Substitutions in a nanobody against ribosomal protein uL22

An exposed isoleucine on a helix of the large ribosomal subunit protein uL22 sat at the heart of this site, among nonpolar side chains bordered by acidic ones. All structures and effects on binding described here were computed, and none was tested by experiment.

Target sequence: METKAKLKYARISPRKVRRVTDVIKGKKAGDAMINLEFLPHRGSKIVAKILKSAMANAEQKKVADPESMKVSGVFVDQGPTMKRMKPRAMGRADTIRKRSSHITVILEE

Starting nanobody: QVQLVESGGGVVQTGDSLMLSCTVSGHPFSAYYMGWFRQTPRKQREFVAAIAVFLEREIYGNSVKGRFTVSRDNAKNMVYLRMNSLKPEDTAVYFCAVGSRVSGYALRPEDVLYWGQGTQVTVSS

A model of the two together, with the target as the first chain:
């Protein structure tokens, strides 16, 4: 049995997400959730929501014990980069780049 | 170090309600379920109820389904058992338990990682 959850357009760069996702691959889903609780990165809350969604999807498919499933895959893909302009005096503008990520978490029994 | 401390036991009459609570300290890995067992003399511990920590799924033993409610306070790391419509047959020592998995519709004693000391509940006629 395999289940997954995906979040597209997460407002966080792929590099920042990967620092979190490398910690959880290969762990039991429940232990991964505990680890994410204690990581001091903004990305840990984002990844925890996705992992919880994958566990809930497993429950909907009648997996009796989603917490014991293995985090078998974690994929982080680059999403769109948004350009935002900050107005400056005399018609100048600064460009700010807001990167995004597509994040997939896969659980297996 | 993980410690489980129960409170709320006592003597009540048939038909009464009672609420047990358990404080769980520490951060044990593989501790995915919190719940309750009970034991009478000369019998094995019987599963009463449990709650999944992350998905909050509630699991009940057949003898208490519909009468008891398990719940959890995430912020305080506490688990509760509200017991309604108590019967003399509910008289037992009630143990808080933290476990790693469920098998079908119950947490098994062999999958319990930590036990509390137990609290006595006595239901008189």
């Amino acid at each position: 049995m395999e289940t997954k959850a995906k979040l597209k357009y997460a407002r966080i760069s792929p590099r920042k997400v990967r620092r979190v996702t490398d910690v959880i691959k290969g762990k039991k889903a429940g232990d991964a959730m505990i680890n994410l609780e204690f990581l001091p990165h903004r990305g840990s809350k984002i990844v925890a929501k996705i992992l919880k969604s994958a566990m809930a999807n497993a429950e909907q498919k009648k997996v009796a014990d989603p917490e014991s499933m293995k985090v078998s895959g974690v994929f982080v893909d680059q999403g769109p980069t948004m350009k935002r302009m900050k107005p400056r005096a005399m018609g100048r503008a600064d460009t700010i780049r807001k990167r995004s990520s597509h994040i997939t978490v896969i659980l297996e029994e | 170090q993980v410690q489980l401390v129960e409170s709320g036991g006592g003597v009540v009459q048939t038909g009464d309600s009672l609420m047990l609570s358990c404080t769980v300290s520490g951060h044990p890995f593989s501790a995915y379920y919190m719940g309750w067992f009970r034991q009478t003399p000369r019998k094995q511990r019987e599963f009463v109820a449990a709650i999944a920590v992350f998905l909050e799924r509630e699991i009940y033993g057949n003898s208490v389904k519909g009468r008891f409610t398990v719940s959890r306070d995430n912020a305080k790391n506490m688990v509760y058992l509200r017991m309604n419509s108590l019967k003399p047959e509910d008289t037992a020592v009630y143990f808080c338990a933290v476990g790693s998995r469920v098998s079908g519709y119950a947490l098994r004693p062999e999958d319990v990682l930590y036990w509390g000391q137990g609290t006595q509940v006595t239901v008189s006629s």

In the starting model, the binder's CDR1 lay against that isoleucine, I34, and against target D31, N35 and F38. In CDR2, F54 and L55 covered the patch around target M55, while R57 formed a salt bridge with target E59.

Candidate 1. Our calculations indicated that F29L/E56G/E58T favored complex formation, and it replaced the starting design as the current lead. In CDR1, leucine kept the phenylalanine's packing against target D31 and I34 but gave up N35. Neither CDR2 position touched the target steadily, before or after. Removing two glutamates may have suited this acidic site, but no substitution could be credited individually.

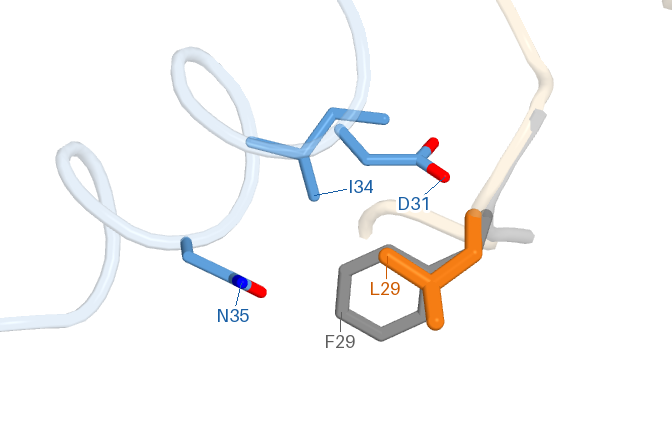
F29L beside target D31, I34 and N35, with the old side chain gray, the new one orange and target residues blue. These views use one predicted model apiece and draw its polar contacts as dashes; the discussion ignores those that don't recur across predictions.

Candidate 2. Set against the current lead, L29S/Y32R was predicted to be far inferior in binding. Binder L29 had rested on target D31 and I34, and Y32 had lain against target G30, D31 and E67, hydrogen-bonding to D31. The variant could not be placed reliably, so lost packing was only a plausible explanation.

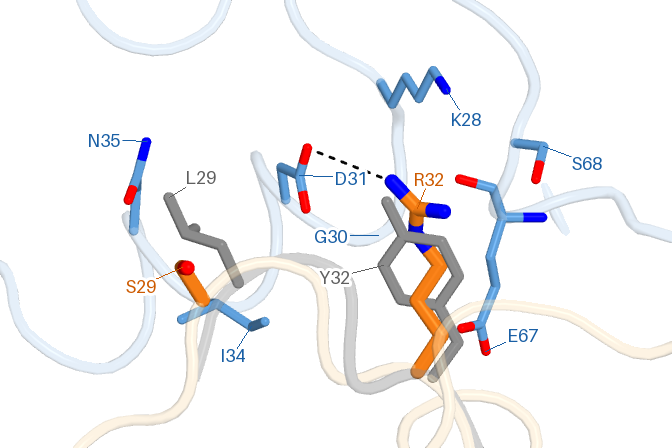
Y32R and L29S near target G30, D31, I34 and E67.

Candidate 3. One would expect Y32W/F54R/R57I to bind much more weakly than the current lead. No trustworthy complex emerged. The substitutions enlarged the ring at binder position 32, removed the salt bridge to target E59, and put a charge where F54 had covered target G30, M33, I34 and M55. Any of these could have been costly.

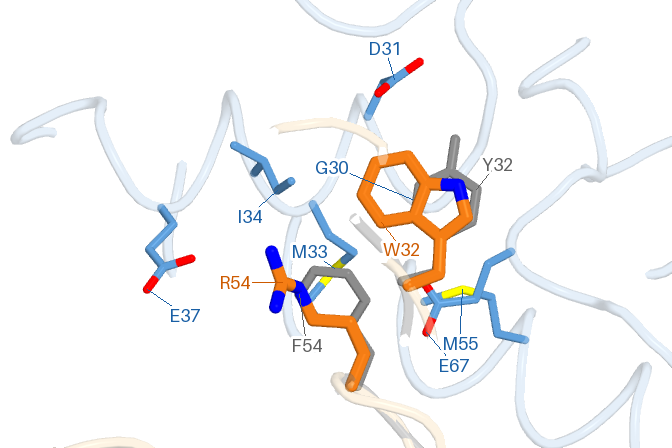
F54R and Y32W among target D31, M33, I34 and M55.

Candidate 4. In the model, G104D rendered the binder neither more nor less potent at binding, and it was not kept. Neither residue at this CDR3 position made steady contact. Binder R57 gained packing against target E59 and a hydrogen bond to the A64 backbone, without evident benefit.

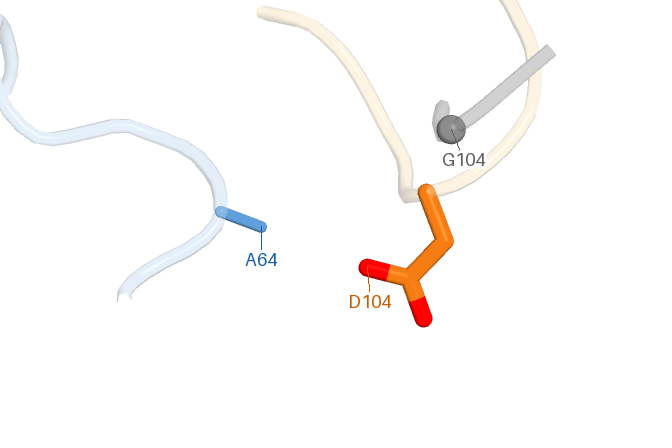
G104D with target A64.

Candidate 5. Taken as a pair, S30D/Y33K appeared in the calculations to disfavor binding strongly. The backbone of binder S30 had hydrogen-bonded to target D31, and Y33 to target D65 and E67. The new arrangement was uncertain, but aspartate may have repelled D31, and lysine may have replaced tyrosine poorly despite its complementary charge.

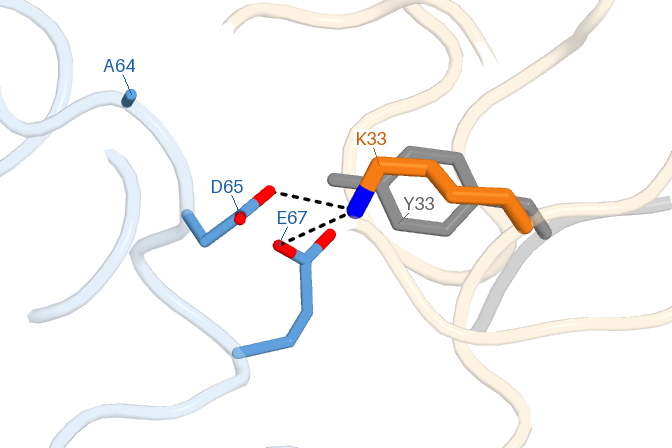
Y33K near target A64, D65 and E67.

Candidate 6. Our calculations indicated that S30N/Y32H/S100Y disfavored complex formation relative to the current lead. Binder H32 still hydrogen-bonded to target D31, but N30 lost the serine's backbone bond to it, and Y100 in CDR3 only grazed target K28 and S68. Binder Y33 and V102 gained contacts with target D65, apparently too little compensation as L29 left target D31 and F54 left target M55.

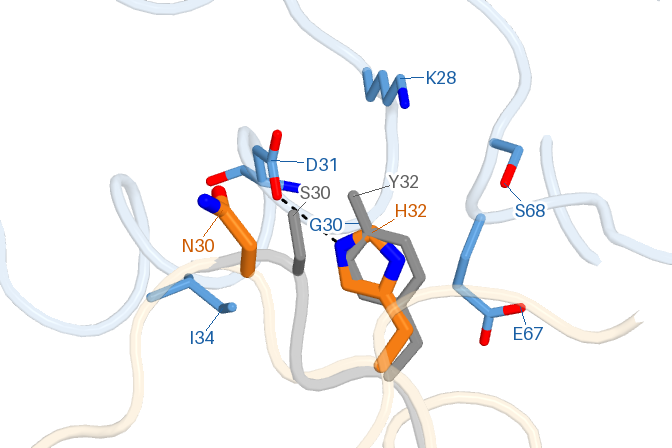
Y32H and S30N beside target G30, D31, I34 and E67.

Candidate 7. Compared with the current lead, Y32H/R57H showed far inferior predicted binding and no dependable docking geometry. Histidine, shorter than arginine and mostly neutral, probably could not preserve the salt bridge to target E59, although the smaller ring at binder position 32 may also have contributed.

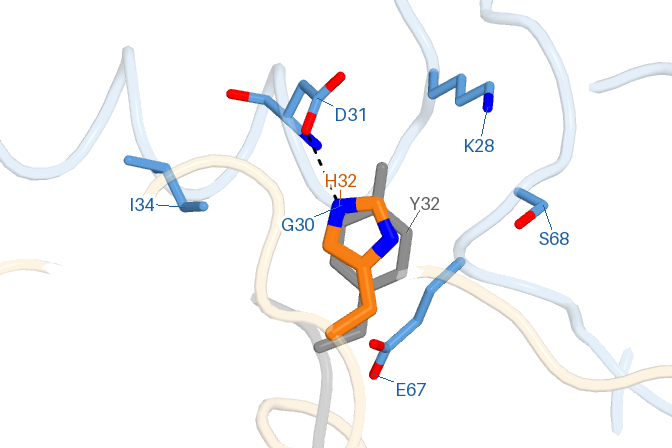
Y32H near target G30, D31 and E67.

Candidate 8. S30Y/F54S was expected to bind more weakly than the current lead. Binder Y30 leaned on target D31 without the backbone hydrogen bond, while S54 exchanged the phenylalanine's nonpolar contacts for hydrogen bonds to target E67. Packing grew around target D65 and E67, but binder H27 left target F38 and L29 left target D31. Contacts at the acidic edge seemed a poor trade for the hydrophobic center.

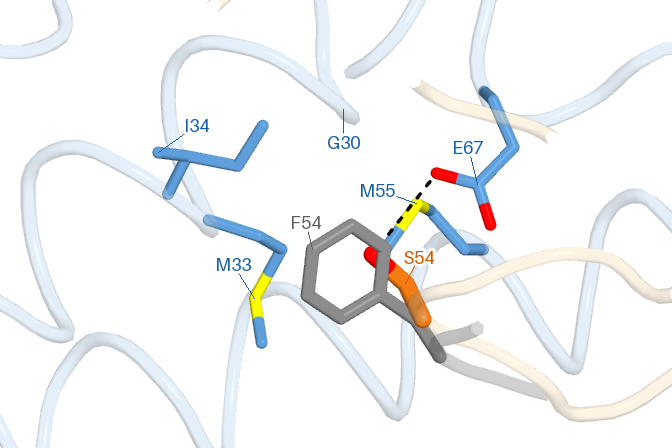
F54S with target M33, I34, M55 and E67.

Candidate 9. A52G/Y105R rendered the binder more potent in predicted binding and was carried into the current lead. In CDR2, glycine gave up the alanine's glancing contact with target E67, while CDR3 position 105 had no steady partner before or after. Binder H27 gained packing against target I34, but the contacts did not reveal which substitution helped, or how.

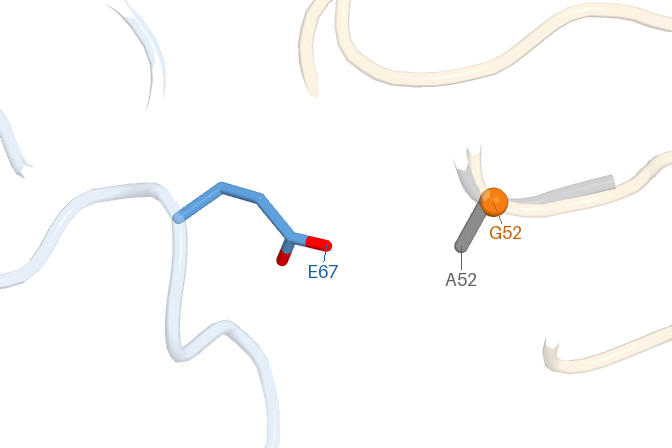
A52G beside target E67.

Candidate 10. Taken together, F54Y/R57K appeared to disfavor modeled binding greatly, leaving no reliable complex. Binder R57 only brushed target E59 and A64 in the current lead, whereas F54 sat against target M33, I34 and M55. Burying a hydroxyl there could have been expensive, though its effect was not separated from the lysine's.

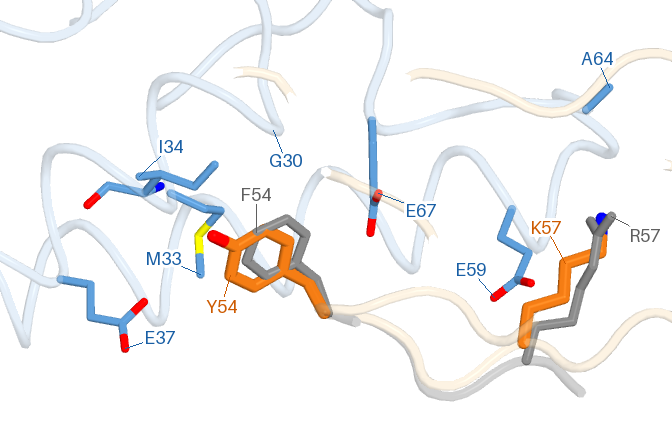
F54Y and R57K near target M33, I34, E59 and A64.

Candidate 11. Our calculations indicated that P28A/Y32F/L55V strongly disfavored complex formation. Binder position 28 still only skimmed target I34. F32, lacking the hydroxyl, lost the hydrogen bond to target D31 as well as contact with I34, and the shorter V55 no longer reached target A56 or P66. Binder H27 and F54 also lost hydrogen bonds, and gains at Y33 and R57 apparently fell short.

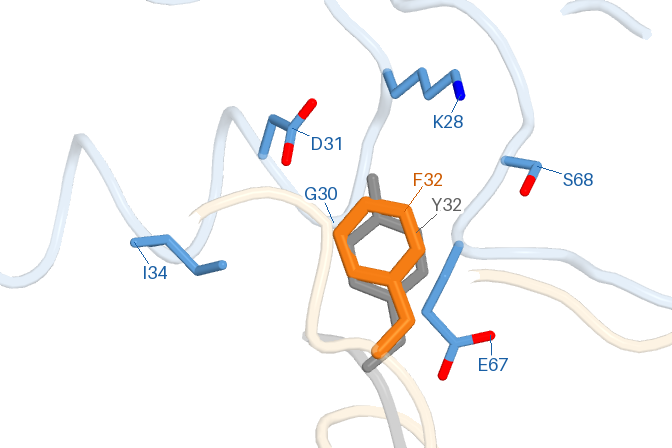
Y32F among target K28, G30, D31, I34 and E67.

Candidate 12. Against the current lead, the computed binding of L29Y/S30N was far inferior. With no credible placement, the cause remained unclear. Tyrosine brought bulk and a hydroxyl beside target I34, and asparagine may have disturbed the backbone bond to target D31, which had also been lost in candidate 6.

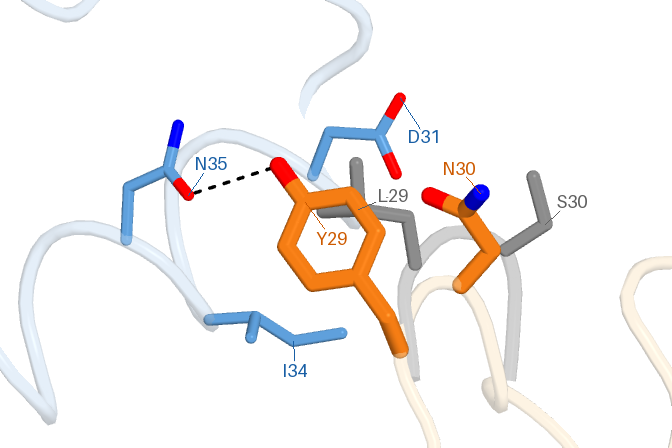
L29Y and S30N beside target D31, I34 and N35.

Candidate 13. One would expect L29S/P109V to bind far more weakly than the current lead. Serine lost the leucine's hold on target I34 and scarcely reached D31, while binder H27 lost its contacts with target I34 and E37. This suggested that leucine helped seat CDR1, although replacing the noncontacting CDR3 proline could have acted indirectly.

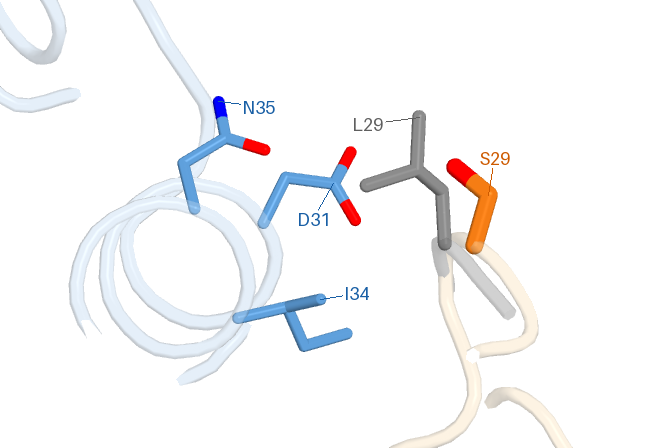
L29S near target D31, I34 and N35.

Candidate 14. L29F/Y32L/L55T was predicted to render the binder much less potent at binding, and its orientation was unresolved. Phenylalanine had been accommodated in the starting design, so suspicion fell on losing the tyrosine's bond to target D31 and placing a small polar threonine where leucine had covered target M55, A56, E59 and P66.

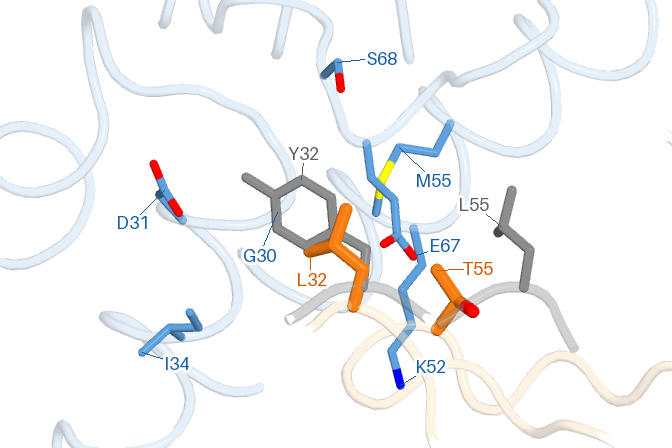
Y32L and L55T with target G30, D31, M55 and E67.

Candidate 15. Taken on its own, S30G appeared to favor binding in the model, and it joined the current lead. Glycine kept the same backbone hydrogen bond to target D31, so the contacts did not explain the gain. Its conformational freedom perhaps let the loop make that bond with less strain.

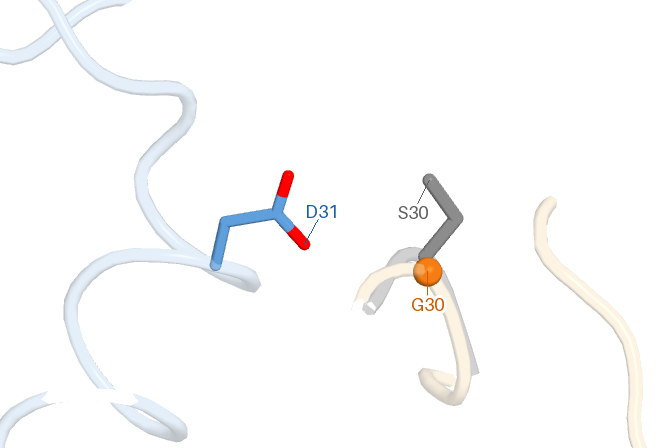
S30G beside target D31.

Candidate 16. Our calculations indicated that L29E/Y33R/L55M heavily disfavored complex formation, with no convincing structure to inspect. The substitutions put a carboxylate beside target D31 and I34, removed the tyrosine that engaged target E67, and set a more flexible side chain against target A56 and P66. Their effects could not be separated.

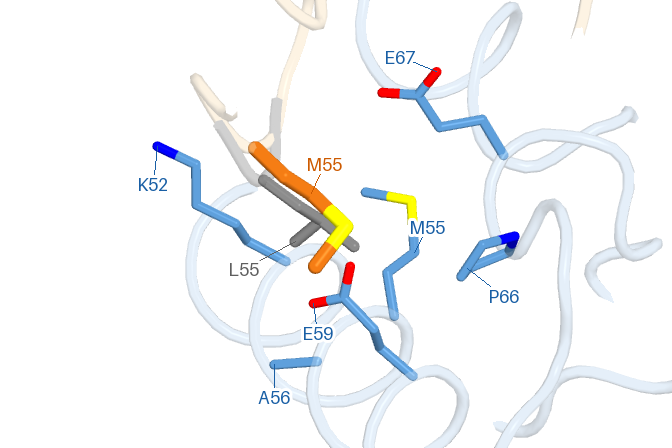
L55M among target M55, A56, E59 and P66.

Candidate 17. Set beside the current lead, L29H was far inferior in predicted binding. Histidine merely grazed target D31 and N35 and lost the leucine's packing against I34. Binder H27 and Y32 also came away from I34, and H27 lost its bond to target E37. This single substitution suggested that a nonpolar residue here supported the surrounding loop.

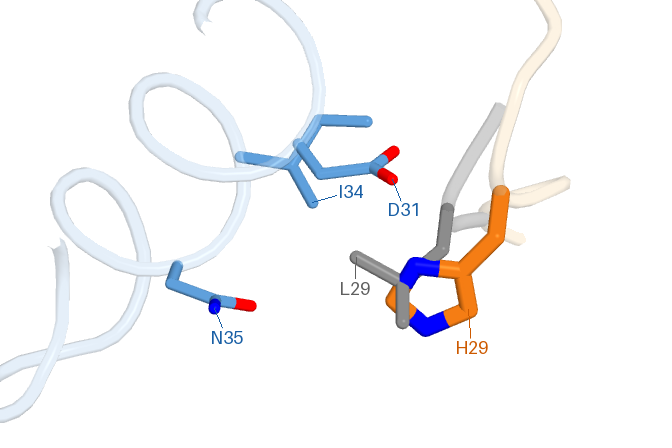
L29H near target D31, I34 and N35.

The best design was candidate 15, carrying F29L/S30G/A52G/E56G/E58T/Y105R. It was predicted to bind far better than the start, with moderate confidence in the modeled interface.

Final sequence: QVQLVESGGGVVQTGDSLMLSCTVSGHPLGAYYMGWFRQTPRKQREFVAAIGVFLGRTIYGNSVKGRFTVSRDNAKNMVYLRMNSLKPEDTAVYFCAVGSRVSGRALRPEDVLYWGQGTQVTVSS

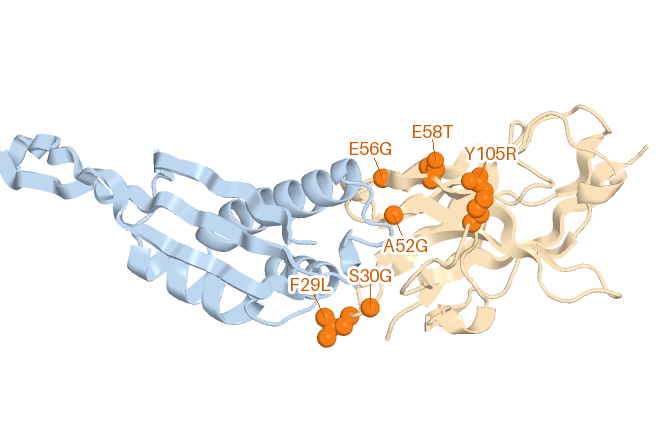
The final complex, with the target pale blue, the binder pale orange and side chains that differ from the start as orange spheres.

The predictions favored a binder that covered the target's nonpolar center and hydrogen-bonded to its acidic rim. In CDR1, that meant leucine at 29 against target I34, glycine at 30 and tyrosine at 32 bonding to target D31, tyrosine at 33 on target E67, and histidine at 27, never varied, on target I34, E37 and F38. In CDR2, it meant phenylalanine at 54 and leucine at 55 around target M55, with arginine at 57 paired to target E59. The clearest thing to avoid was a polar side chain at binder position 29. Larger residues at 30 and even conservative replacements at 32, 54, 55 and 57 also fared poorly, as did positive charges at 33, although all of these were tried only alongside other substitutions.